User: The target is a DUF427 domain-containing protein from Pseudomonadota.

Target sequence: MNQQSTRHSASDHPIVIHRHRARVTVRVGSQIVADTCKALTVHEATLPLALYIPREDVNMALLERSIHRTHCPYKGDAHYYSTFADGTWLDNVAWTYETPLPQVAQIKGHLSFYPDRIDEIIEEPFA

Starting nanobody: QVQLVESGGGLVQAGGSLRLSCAASGRTSSIRLMAWFRQAPGKEREFVAAVMRSGTTFYADSVKGRFTISRDNAKNTVFLQMNSLKPEDTAVYYCAAPLATTSTKTPAGEFYWGQGTQVTVSS

What is the site like?

Expert: It spans strands, loops and a little helix. Binder L33, F47, A50 and F58 surround target F84, while binder R32, L33, M52 and P98 meet target W89. Salt bridges join binder R32 to target D91 and binder R53 to target E64. Numbering is sequential along each chain. Every structure, gain, loss and tie here is computed rather than measured.

User: Good or bad for binding: the binder mutations L33I and T104Y?

Expert: Bad, by prediction. I33 keeps leucine's contacts with target F84 and W89. In CDR3, Y104 retains the backbone hydrogen bond to target D91 and adds packing on L90 and D91. These contacts don't explain the loss. The starting design remains the incumbent.

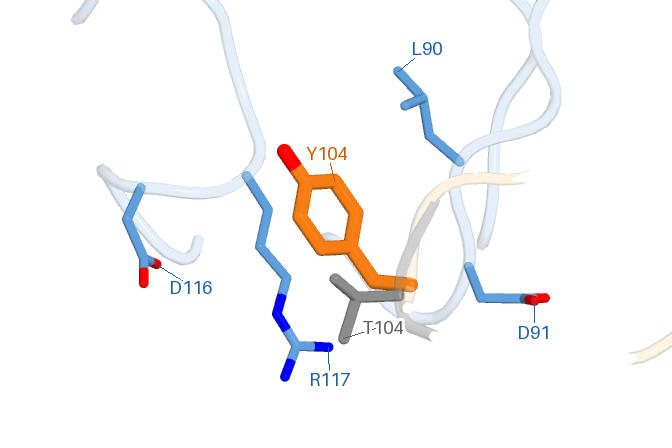
T104Y, with the old side chain gray, the new one orange, and target L90, D91, D116 and R117 blue. Only one of the repeated predictions is pictured each time, with dashes for its possible hydrogen bonds; the discussion ignores those that don't recur across predictions.

User: With P98L, would the complex be more or less stable?

Expert: More stable in the model, so it becomes the incumbent. Both CDR3 side chains touch target W89, but the pose shifts: binder R32 gains a salt bridge to target E64, and binder F47 and F58 reach target D86 and L62, respectively. Replacing rigid proline may let the loop settle differently.

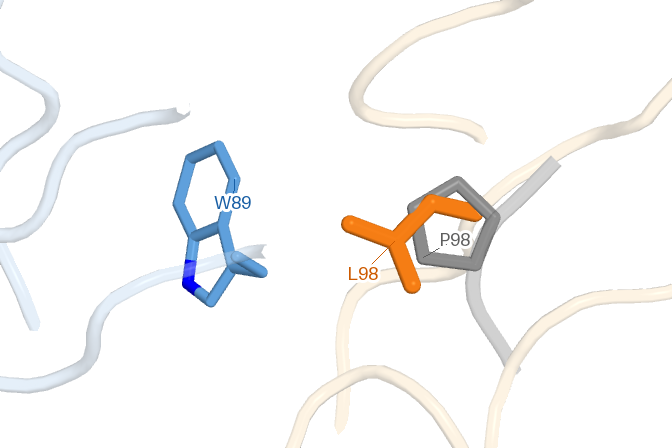
P98L beside target W89, with the old binder laid onto the new pose.

User: Briefly: M52L with L98V, and binding?

Expert: No clear predicted effect, so the incumbent stays. Both positions remain hydrophobic and against target W89. Binder G109 gains a backbone hydrogen bond to that tryptophan while binder R32 loses its bridge to target E64, perhaps an even trade.

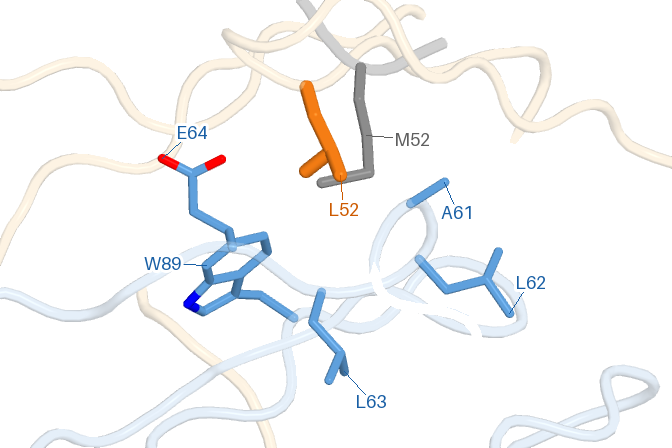
M52L among target A61, L62, L63, E64 and W89.

User: I only have budget for improvements. Does F58Y with L98Y qualify?

Expert: It doesn't; predicted binding falls sharply. In the incumbent, binder F58 lies against target L62 and F84, and binder L98 against target W89. The variant cannot be placed reliably. Either added bulk or a buried hydroxyl could be responsible.

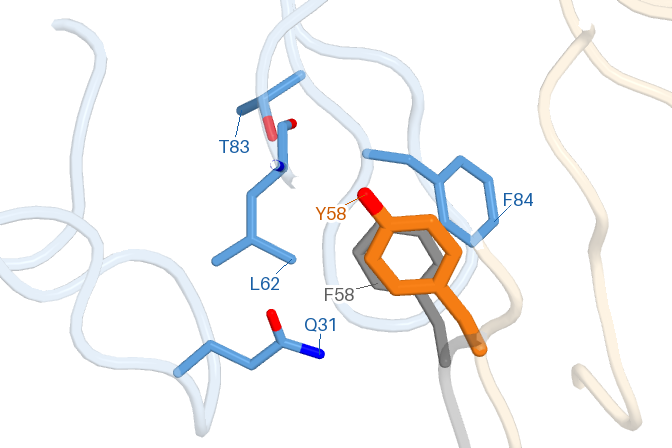
F58Y near target Q31, L62, T83 and F84.

User: Is M52V with P107L bad news for binding?

Expert: Yes, very bad news in the prediction. V52 keeps target W89 and adds E64, while L107 loses proline's faint contact with target D91. The pose shifts, forming new hydrogen bonds to target E64 but breaking its salt bridge with binder R32 and the bond from binder T56 to target A61. Neither mutation can be blamed alone.

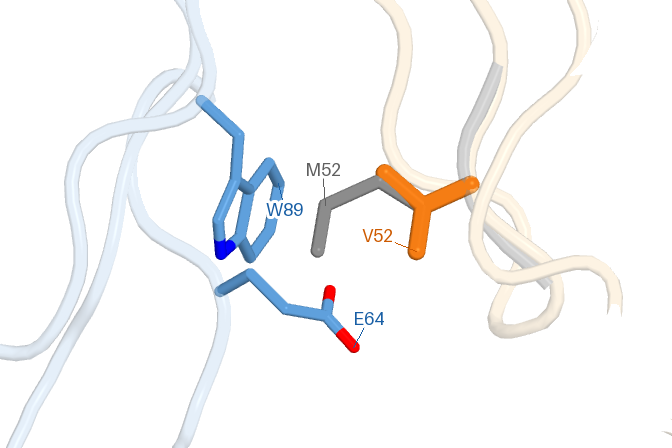
M52V beside target E64 and W89, with the old binder laid onto the new pose.

User: Is L98G with T101I an improvement over the incumbent?

Expert: No, a large predicted step backward, with no trustworthy pose. Glycine removes the side chain resting on target W89 and may loosen CDR3. Binder T101 only grazes target I67, but this trial cannot separate the two mutations.

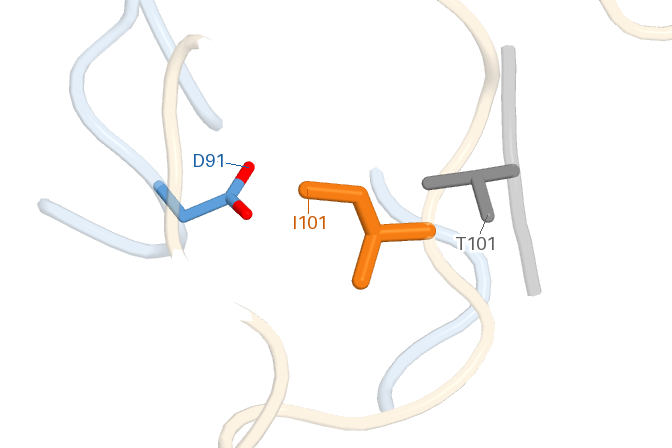
T101I with target D91.

User: Good or bad for binding: T56I?

Expert: Bad, as modelled. This CDR2 threonine hydrogen-bonds to the backbone of target A61. Isoleucine lacks the hydroxyl and merely leans on that alanine, apparently too little compensation.

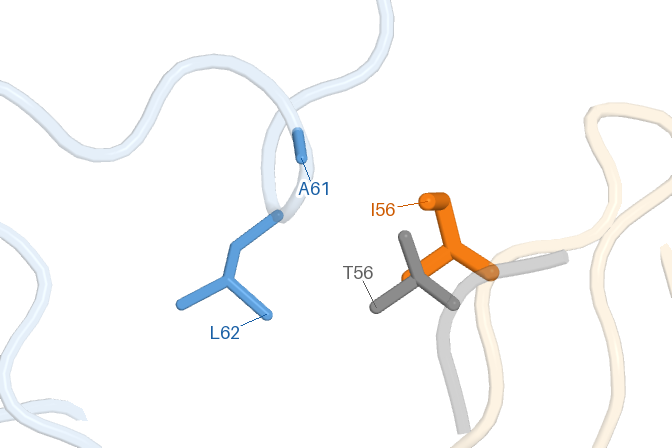
T56I beside target A61 and L62.

User: Would T104S with F111L make the complex more or less stable?

Expert: Less stable, by prediction. The incumbent's T104 has no steady contact, whereas S104 touches target I67 and makes a backbone hydrogen bond to H68. L111 loses phenylalanine's light touch on target F84 and G87. The ring may support CDR3, but the contacts leave the cause unclear.

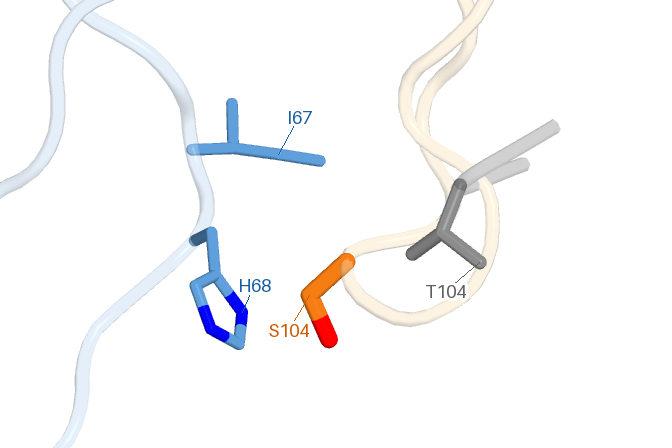
T104S beside target I67 and H68, with the old binder laid onto the new pose.

User: Briefly: F58I and binding?

Expert: It impairs predicted binding. I58 still meets target L62 and F84, so hydrophobicity alone seems insufficient. A broad, flat ring probably fits them better.

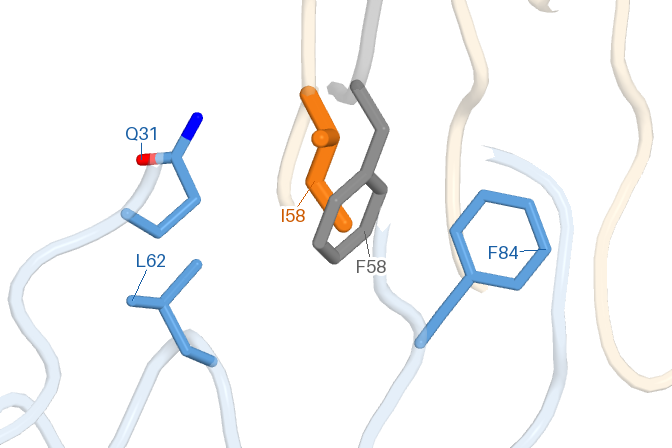
F58I near target Q31, L62 and F84.

User: Does T56F with L98V qualify for my budget?

Expert: It qualifies; predicted binding goes up, and both mutations enter the incumbent. F56 trades the hydrogen bond to target A61 for packing across Q31, A61 and L62, and binder S54 now bonds to that alanine's backbone. V98 stays on target W89. The ring may cover enough surface to repay the lost hydroxyl where isoleucine cannot, though neither mutation is tested alone.

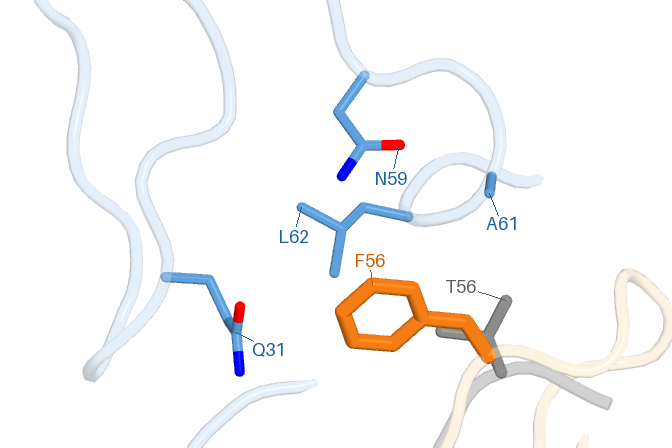
T56F among target Q31, N59, A61 and L62.

User: Is F56I with G109L bad news?

Expert: Yes, predicted binding is far worse, and no reliable pose emerges. The variant removes the ring covering target Q31, A61 and L62, and adds bulk where binder G109 skims target W89. Either could hurt.

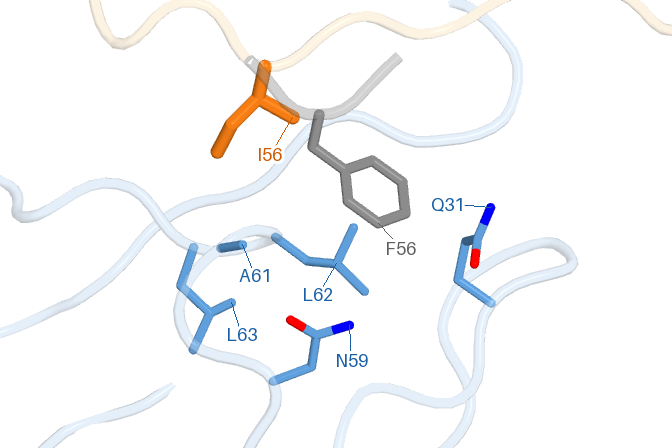
F56I among target Q31, N59, A61, L62 and L63.

User: Does S54N with P107V improve on the incumbent?

Expert: No, it is a predicted step backward. N54 keeps the hydrogen bond to target A61 but loses serine's packing there. Binder P107 rests on target L90, whereas valine only brushes W89 and L90. A looser fit at either position may outweigh the contacts gained elsewhere.

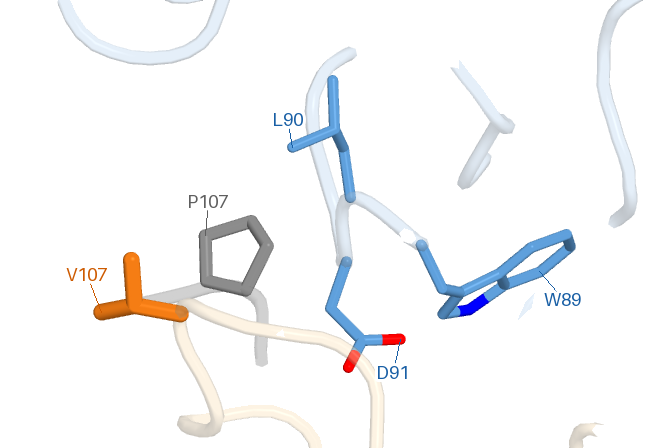
P107V near target W89, L90 and D91.

User: Good or bad for binding: S54I?

Expert: Very bad, by prediction. Isoleucine still touches target A61, but serine's hydrogen bond to its backbone disappears. This CDR2 position appears to suit a small, polar side chain.

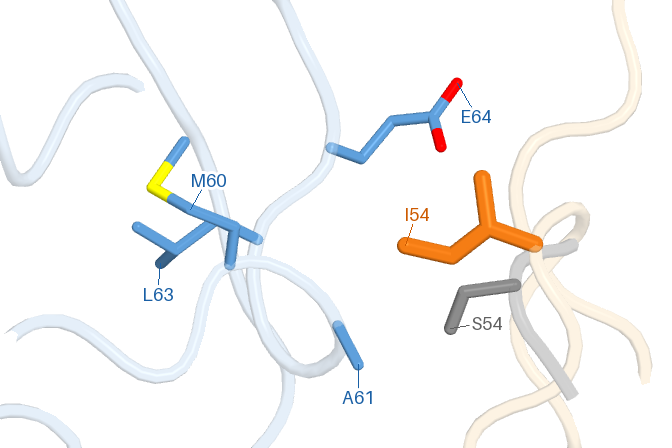
S54I near target M60, A61, L63 and E64.

User: With F58V and G109L, would the complex be more or less stable?

Expert: Far less stable in the model, with no dependable pose. Valine replaces the ring against target L62 and F84, and leucine may crowd target W89. Both trials containing G109L fare badly, but each also removes an aromatic contact, so its share is uncertain.

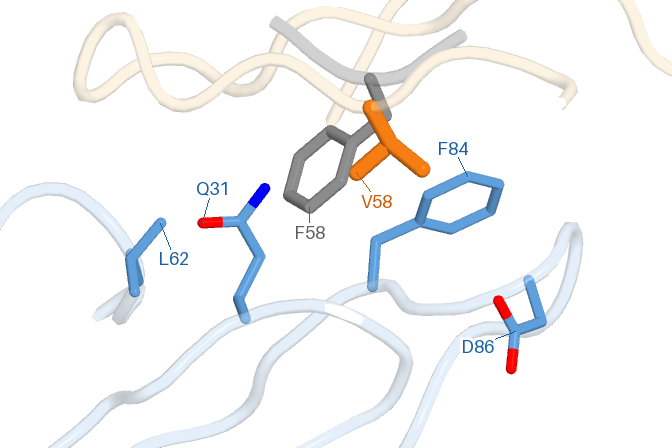
F58V near target Q31, L62, F84 and D86.

User: Briefly: M52L with A100D, and binding?

Expert: It improves predicted binding, and both mutations are kept. L52 holds target W89 and exchanges L63 and E64 for L62. Binder A100 scarcely reaches target I67, whereas D100 lies against S66 and I67 and hydrogen-bonds to the latter's backbone, a natural partner for a carboxylate. Binder R32 also gains a bond to the backbone of target E64. The earlier tie involving M52L points toward aspartate, but no trial isolates it.

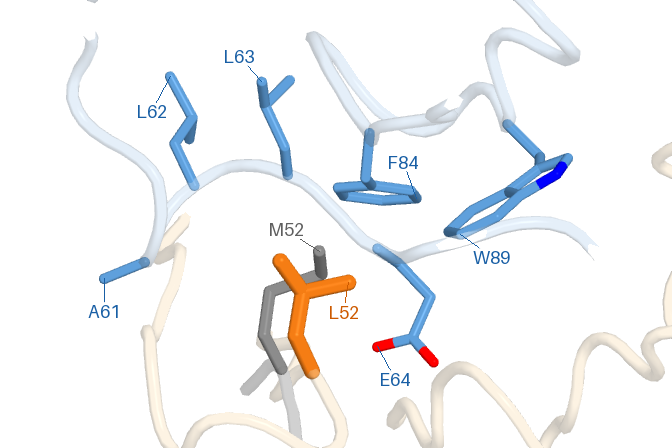
M52L among target A61, L62, L63, E64, F84 and W89.

User: Which design is best overall?

Expert: The one carrying M52L, T56F, P98V and A100D relative to the start. Its predicted binding is far better than the starting design's, and its interface is modelled confidently.

Final sequence: QVQLVESGGGLVQAGGSLRLSCAASGRTSSIRLMAWFRQAPGKEREFVAAVLRSGFTFYADSVKGRFTISRDNAKNTVFLQMNSLKPEDTAVYYCAAVLDTTSTKTPAGEFYWGQGTQVTVSS

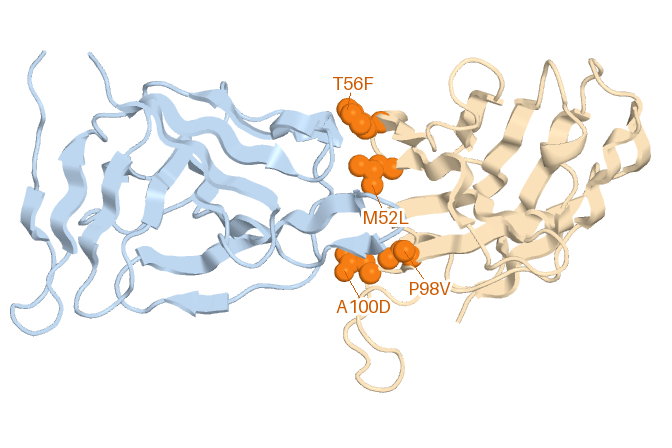
The final complex, with the target pale blue, the binder pale orange, and side chains that differ from the start as orange spheres.

User: What does this target want from a binder?

Expert: The predictions favor a hydrophobic center with polar edges. Aromatic binder F56 and F58 cover target Q31, A61, L62 and F84, with binder L33, F47 and A50 completing the packing around that phenylalanine. Target W89 suits aliphatic partners, such as leucine at binder position 52 and valine or leucine at 98.

At the edges, they favor small, polar binder S54 and acidic D100 bonding to the target backbone at A61 and I67, and binder R32 and R53 pairing with target D91 and E64.

They disfavor isoleucine at binder positions 54, 56 and 58. On weaker evidence from paired mutations, they also argue against glycine or tyrosine at 98, replacing P107, and leucine at 109.